# Antibody recognition of an acyl carrier protein

The target is the acyl carrier protein of Roseateles sp. DAIF2.

Target sequence: MPMVDSFFSQRLCAFIAEAFLGDGSRVQRDTRLLELNILDSAALFDVVDFVRQEFGVQIPIGDIHPQHFASVAQLEALVMRLNPLEKIA

Starting antibody Fv, numbered sequentially along each chain: VH: QVHLVQSGAEVKEPGSSVTVSCKASGGYFIILIVSWVRQAPGQGLEWMGGIDRFLGTTTSAQRFQGRVTFTADESTTTVYMDLSSLRSDDTAVYYCARVERLRPRRRSKGNRSELASWGQGTLVTVSS VL: EIVMTQSPATLSLSSGERATLSCRASRSSNINLAWYQQKPGQAPRLLIYDASNLMTGFSARFAGSGSGTEFTLTISSLQSEDSAIYYCQQRYNPNSYTFGQGTKVEIK

Predicted complex (target, then binder):
């Protein structure tokens, strides 16, 4: 099954669009969040809090660096590695 | 408790460049996001841009594109604003301000990142 | 990009009066409004965030309200120490800020 529209990706894209962008904006799995200035460091830790609260996954400090937050797809890959279950939350 | 200390006042010639430093002290800073805001004499506040030291990303207001550069030392809490091709209407007090994540007592949506801590300001005078 | 328009430009009131400062955004945004106080010769101070949350260190005489495109700062009983310029501010994305032109509040 393709991962393009997973429950995790859909929830994250919606959260980022609603929390950090203007009305009517859309975020896709491959949207370049850091390059397009959609996330800054403060917003990044709001995303970390969202993942913990909504999916029960605590991202370790050692894994909090830019490459994992450059897109929803990259964040999903990190979360799947930290929680090897096939379904997240 | 957290203090932003800026470099001293400068007098510059038209066409030259200026560098203003901003050092954060009094805390531990895994995250350091600094915006720069200027204020010409008798005028309002004008956002210029900023830098996220942790991510290494910068943003510049459109009217300063090509003239302003924001940098930081990787190992310190000091950030820099470089403004080039100075003209007399660049005479202003230049402030650095730290973006802080604010959490209200009740949970609400989204990002609560505001300019909560301000440096003392640096007067840059561009002689006519 | 969002344009912030403040009114009035200057508000001259007697001590003890209620001051009402208005801020209008050119369009609605998901990003919340902040208010700043600036006294002569000083850097601005963050006063209100998220439209209505008062920062610690400010009197409860200050209150913020509003949503969408219309926002208000009130000072319930104006004191001499409240003489300052007040700026509203919004972001149009996480790293970009815009300020209103300011409202000067003075006692007289």
């Amino acid at each position: 099954m393709p991962m393009v529209d997973s429950f995790f990706s859909q929830r994250l894209c919606a959260f980022i669009a609603e929390a950090f962008l203007g009305d009517g904006s859309r975020v896709q799995r491959d949207t370049r969040l850091l390059e397009l200035n959609i996330l800054d460091s403060a917003a990044l830790f709001d995303v970390v809090d969202f993942v913990r609260q909504e999916f029960g996954v605590q991202i370790p400090i050692g894994d909090i660096h830019p490459q994992h937050f450059a897109s929803v797809a990259q964040l999903e890959a990190l979360v799947m590695r930290l929680n090897p279950l096939e379904k997240i939350a | 408790q957290v203090h932003l200390v800026q470099s001293g006042a400068e007098v510059k010639e038209p066409g030259s460049s200026v560098t203003v430093s901003c050092k954060a002290s009094g805390g531990y800073f895994i995250i350091l996001i600094v915006s720069w805001v200027r204020q010409a004499p008798g005028q309002g506040l004008e956002w210029m841009g900023g830098i996220d030291r942790f991510l290494g990303t910068t943003t510049s207001a459109q009217r300063f594109q090509g003239r302003v550069t924001f940098t930081a030392d990787e190992s310190t809490t000091t950030v820099y604003m470089d403004l080039s091709s100075l003209r007399s209407d660049d005479t202003a007090v230049y402030y650095c301000a730290r973006v802080e994540r604010l959490r209200p007592r009740r949970r609400s949506k989204g990002n609560r990142s505001e300019l909560a801590s301000w440096g003392q300001g640096t007067l840059v005078t561009v002689s006519s | 990009e969002i344009v912030m328009t403040q009114s009035p430009a200057t508000l001259s009131l007697s001590s003890g009066e209620r001051a009402t400062l208005s801020c209008r955004a050119s369009r609605s945004s998901n990003i919340n409004l902040a208010w700043y106080q600036q006294k002569p010769g000083q850097a601005p101070r963050l006063l209100i965030y998220d439209a209505s949350n008062l920062m610690t260190g400010f009197s409860a005489r200050f209150a913020g309200s509003g949503s969408g495109t219309e926002f208000t700062l009130t000072i319930s009983s104006l004191q001499s120490e409240d003489s300052a310029i007040y700026y509203c501010q919004q972001r149009y994305n996480p790293n970009s800020y815009t300020f209103g032109q300011g409202t000067k509040v003075e006692i007289k």

All structures and binding outcomes described here come from computation rather than measurement.

## Mutant 1

VH L55→K/T59→S, both in CDR-H2, leaves predicted affinity about the same. L55 packs against target D40, S41 and P66, whereas the lysine, in a shifted pose, meets target L34 and hydrogen-bonds to N37. Position 59 loses a faint touch on target N37. Gains and losses may cancel, and the starting design remains the template, the best design so far.

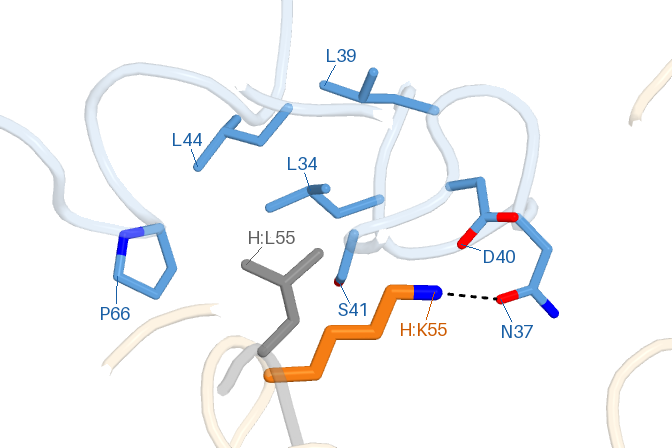
VH L55→K near target L34, N37, D40, S41 and P66, with the old side chain gray, the new one orange and target residues blue. Each close-up shows one of several predicted models, with close polar atoms joined by dashes; the text goes by what most predictions agree on, which may be fewer bonds.

## Mutant 2

VH V99→K/G110→Y, both in CDR-H3, is expected to enhance affinity greatly. V99 has no stable contact, but the lysine forms a salt bridge with target D40. Where glycine only grazes the target, Y110 lies against its helical residues F15, E18 and A19 and hydrogen-bonds to E18. Charge pairing and aromatic burial could both contribute. This mutant becomes the template.

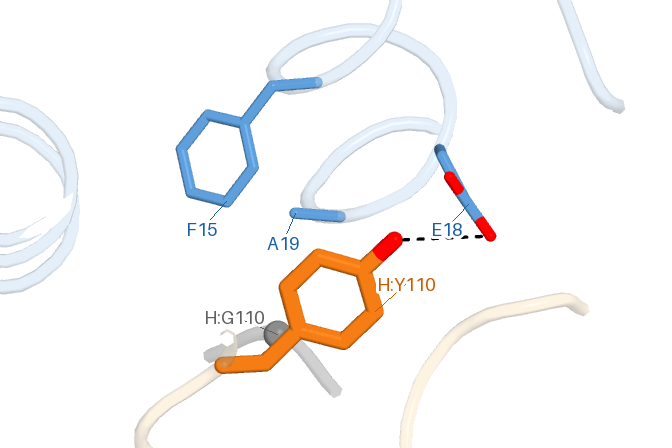
VH G110→Y beside target F15, E18 and A19.

## Mutant 3

VH Y110→K/VL N30→T comes out far behind in the prediction. The lysine scarcely reaches target A19, giving up the tyrosine's packing and hydrogen bond. In CDR-L1, threonine keeps the backbone hydrogen bond to target G22 but loses the asparagine's bond to the L21 backbone. A flexible, charged chain probably replaces a broad ring poorly, though either mutation may be responsible.

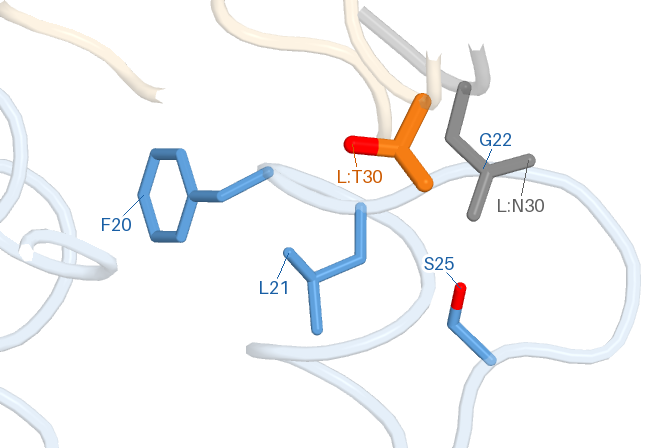
VL N30→T near target L21 and G22, with the old binder overlaid on the new pose.

## Mutant 4

VH Y110→T/VL N30→D is far inferior by the score. The pose shifts, and neither new residue holds a contact. Threonine seems too short to cover the tyrosine's patch, while aspartate lacks the amide hydrogens that asparagine can donate to the target backbone. The template stands.

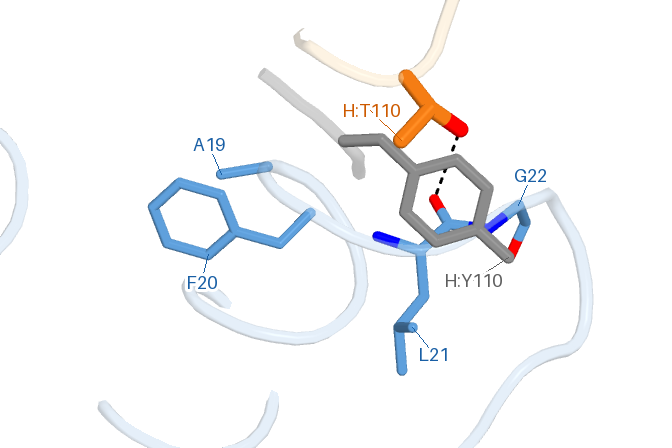
VH Y110→T near target A19, F20 and L21, with the old binder overlaid on the new pose.

## Mutant 5

VH F54→M/VL N95→Y is predicted to boost binding. In CDR-H2, methionine keeps the phenylalanine's contact with target S41 and adds F45, perhaps because it can bend to fit. In CDR-L3, tyrosine exchanges a hydrogen bond to the target N37 backbone for packing on N37 and D40. Although VH Y110 loses its steady hold on the target, both mutations enter the template.

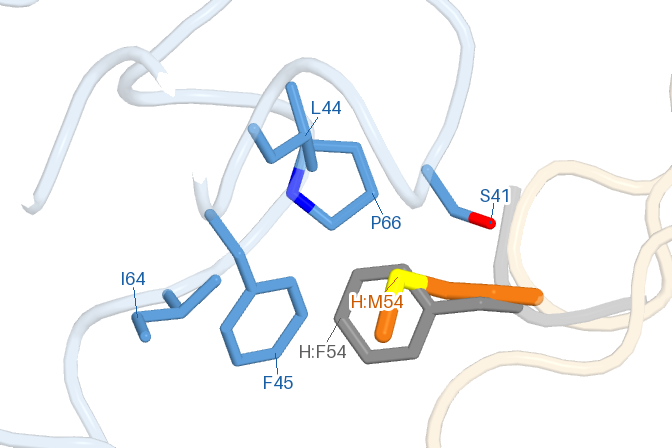
VH F54→M near target S41, F45 and I64.

## Mutant 6

VH I31→D/L55→I is expected to reduce affinity. I31, in CDR-H1, rests on target A42 and F45. Aspartate still meets F45 but trades A42 for S41, and its charge probably suits this largely nonpolar patch on an acidic target poorly. I55 retains target D40 and S41 but loses P66.

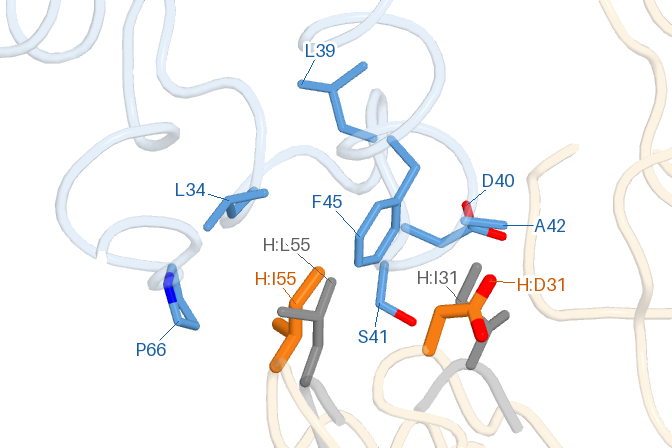
VH I31→D/L55→I around target D40, S41, A42, F45 and P66.

## Mutant 7

VH M54→F/Y110→G, which restores the starting residues at both positions, falls behind the template in the prediction. Phenylalanine contacts target S41 and I64 in place of S41 and F45, so the lost F45 packing may matter. Neither residue at 110 makes a stable contact here, leaving any cost of that mutation unexplained.

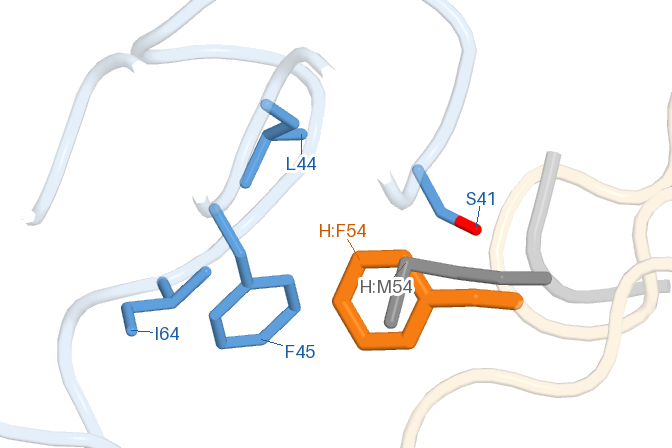
VH M54→F near target S41, F45 and I64.

## Mutant 8

For VH R101→H/Y110→G, the score is inferior. R101, in CDR-H3, packs on target A42 and F45 and forms salt bridges with D46 and D49. Histidine, shorter and mostly neutral, offers only a hydrogen bond to D46, and G110 merely brushes the surface. The lost charge pairing is a plausible cause, but the glycine may share the blame.

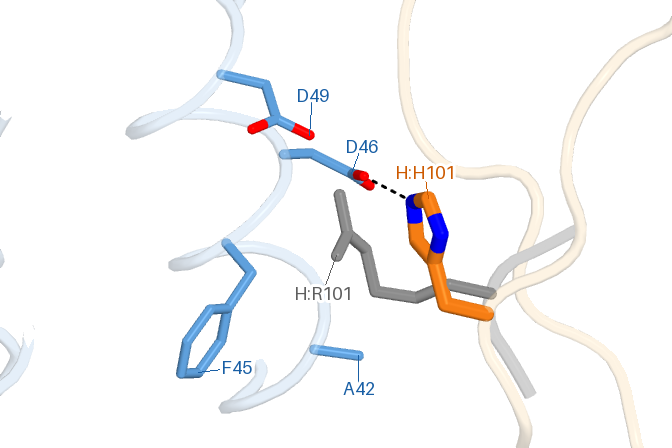
VH R101→H facing target A42, F45, D46 and D49.

## Mutant 9

VH I31→S/L55→R is predicted to diminish binding sharply. The mutations remove nonpolar side chains that rest on target A42 and F45 and on D40, S41 and P66, respectively. No reliable pose emerges, so the new contacts are unknown. Since lysine at 55 is tolerated in mutant 1, positive charge there is not a sufficient explanation.

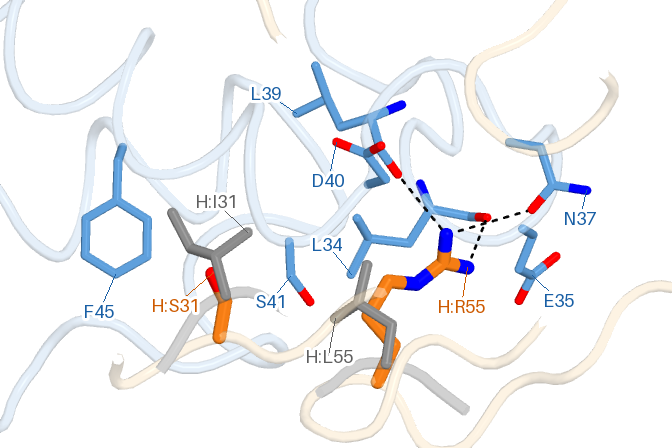
VH I31→S/L55→R with target D40, S41 and F45.

## Mutant 10

VL S29→D/P94→A comes out ahead in the prediction. In CDR-L3, P94 packs on target I38 and D40. Alanine keeps D40 and gains a backbone-to-backbone hydrogen bond with target N37, plausibly because it has the amide hydrogen that proline lacks. D29, in CDR-L1, only skims target G22, where serine has no stable contact. VH Y110 also regains its packing on target E18. Both mutations are carried into the template.

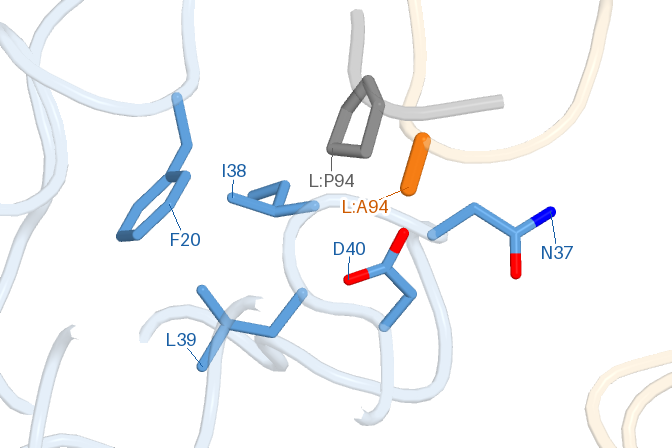
VL P94→A beside target N37, I38 and D40.

## Mutant 11

With VH I31→G/T57→I, affinity is expected to fall. Glycine abandons the packing on target A42 and F45 and hardly reaches S41. In CDR-H2, position 57 goes from a marginal touch on target N37 to no stable contact. The missing side chain at 31 is therefore the likelier cause.

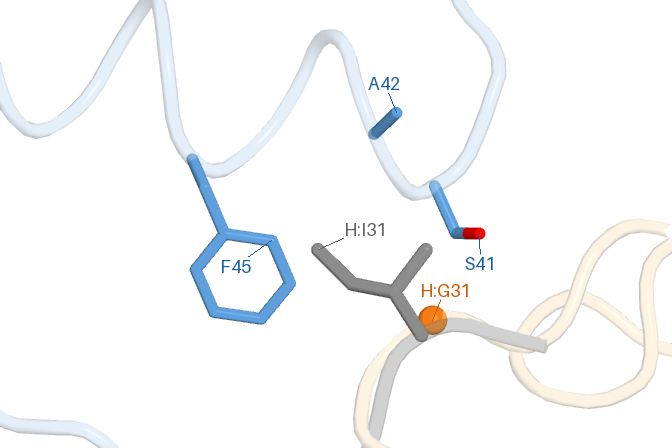
VH I31→G near target S41, A42 and F45.

## Mutant 12

VH R101→S/VL Y95→R is markedly inferior by the score. Serine only grazes target D46, forfeiting the arginine's salt bridges and packing. R95 preserves the tyrosine's contacts with target N37 and D40 and adds hydrogen bonds to N37 and the L39 backbone. These apparently cannot offset the loss at 101, although the two effects are not separated.

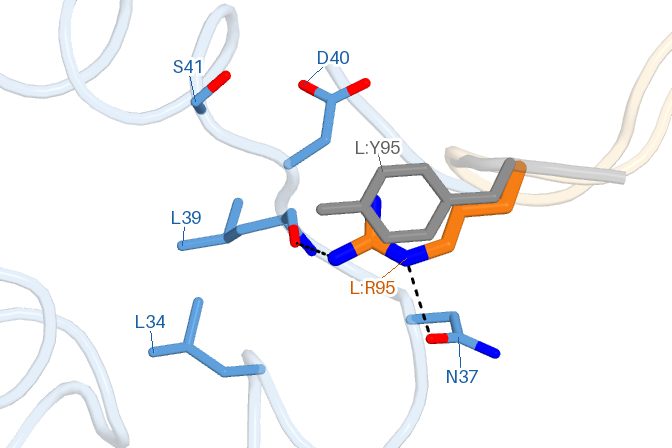
VL Y95→R beside target N37, L39 and D40.

## Mutant 13

The prediction puts VH Y110→G/VL A94→S behind the template. In this template Y110 again covers target F15, E18 and A19, of which glycine retains only a trace of A19. Serine keeps the alanine's contacts and adds a hydrogen bond to the target I38 backbone, which points to the missing ring as the main cost.

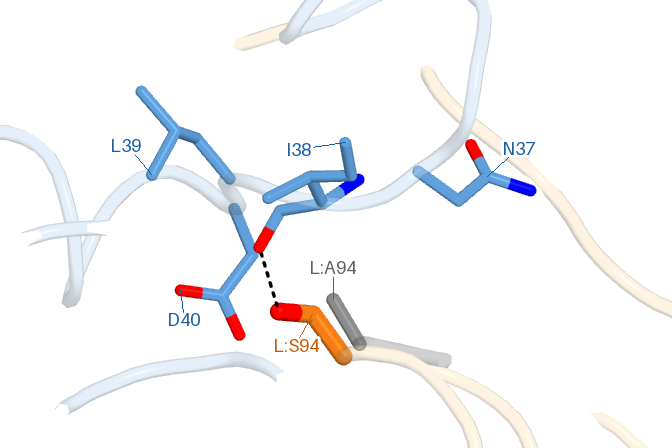
VL A94→S beside target N37, I38 and D40.

## Mutant 14

VH I33→T/Y110→K is expected to reduce affinity greatly. In CDR-H1, threonine replaces packing on target D40 and A42 with a hydrogen bond to S41. K110 leaves the helical patch to bond with the target L21 backbone and pair with D23. The new polar interactions, which must compete with water, seem a poor exchange for buried surface.

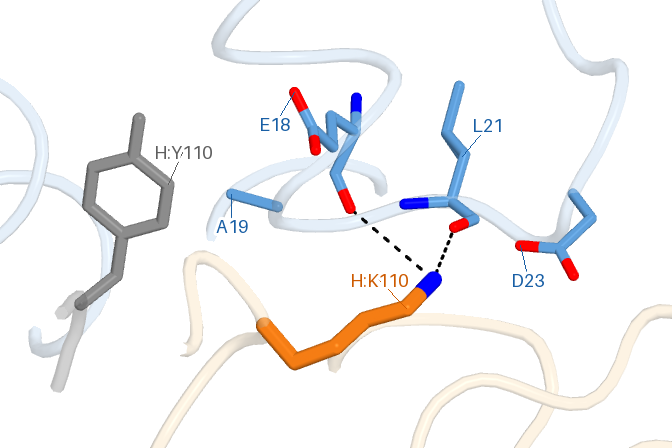
VH Y110→K near target E18, A19, L21 and D23, with the old binder overlaid on the new pose.

## Mutant 15

VH I33→N/VL Y95→N trails far behind in the prediction. Both original residues pack on target D40, with I33 also meeting A42 and Y95 meeting N37. The mutant has no dependable pose. Small amides may leave this region inadequately covered, but that cannot be checked against contacts.

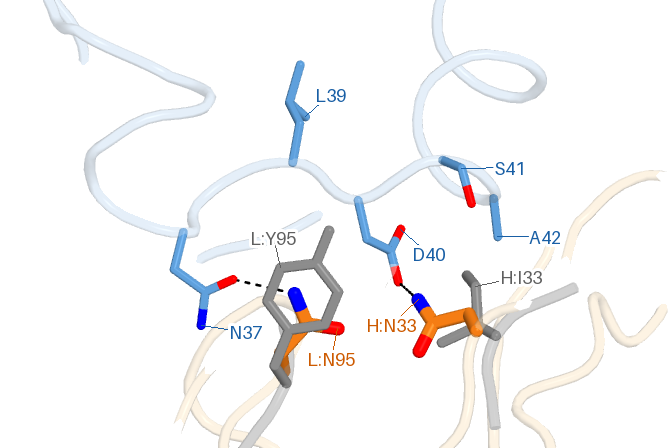
VH I33→N/VL Y95→N around target N37, D40 and A42.

## Mutant 16

VH N111→Y/VL N93→V is predicted to diminish binding. In CDR-H3, the asparagine's hydrogen bond to target D46 gives way to glancing tyrosine contacts with D46 and D49. In CDR-L3, valine loses the packing on target N37. Compact amides appear to suit these polar sites better, and the template is retained.

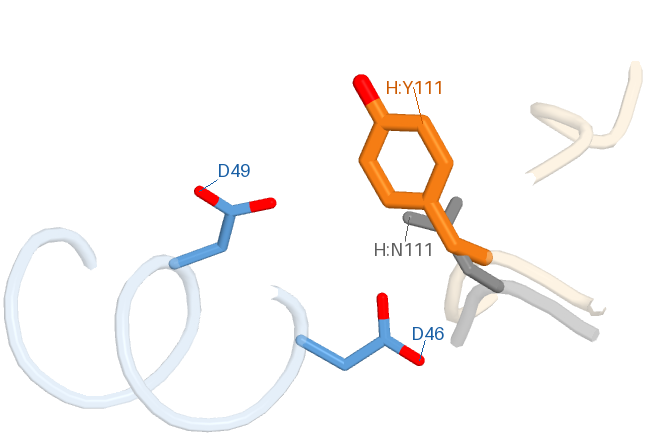
VH N111→Y near target D46 and D49.

## The best design and what the target favors

Mutant 10 is the best overall, combining VH F54→M/V99→K/G110→Y with VL S29→D/P94→A/N95→Y. It is far superior to the starting design by the score, and its interface is confidently predicted.

Final sequence: VH: QVHLVQSGAEVKEPGSSVTVSCKASGGYFIILIVSWVRQAPGQGLEWMGGIDRMLGTTTSAQRFQGRVTFTADESTTTVYMDLSSLRSDDTAVYYCARKERLRPRRRSKYNRSELASWGQGTLVTVSS VL: EIVMTQSPATLSLSSGERATLSCRASRSDNINLAWYQQKPGQAPRLLIYDASNLMTGFSARFAGSGSGTEFTLTISSLQSEDSAIYYCQQRYNAYSYTFGQGTKVEIK

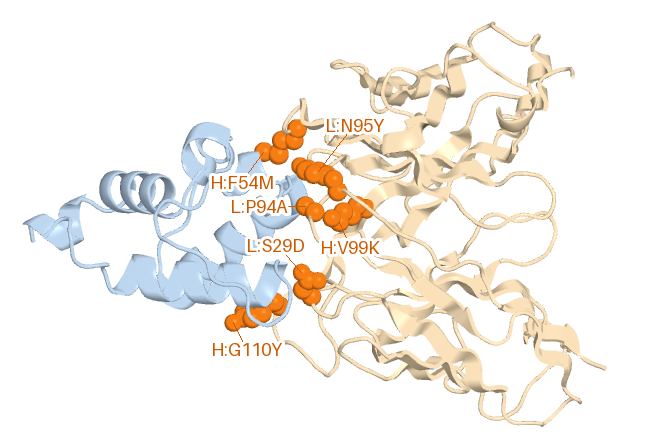
The final complex, with the target pale blue, the binder pale orange and side chains that differ from the start as orange spheres.

The predictions favor nonpolar packing around target D40, S41, A42 and F45, supplied by VH I31, I33, M54 and L55, with VH D52 hydrogen-bonding to S41. They also favor long cationic side chains at the target's acids: VH K99 for D40 and VH R101 for D46 and D49, supported by the amide of VH N111.

The target's F15, E18 and A19 patch appears to suit an aromatic ring at VH 110. Its N37–D40 loop is best served, in these models, by VL N93, a small residue with a free backbone NH at VL 94, and tyrosine at VL 95.

The predictions argue against small or polar replacements at VH 31 and 33, shortening VH R101, and glycine, threonine or lysine at VH 110. Because every mutant carries paired mutations, each single-position preference remains an inference.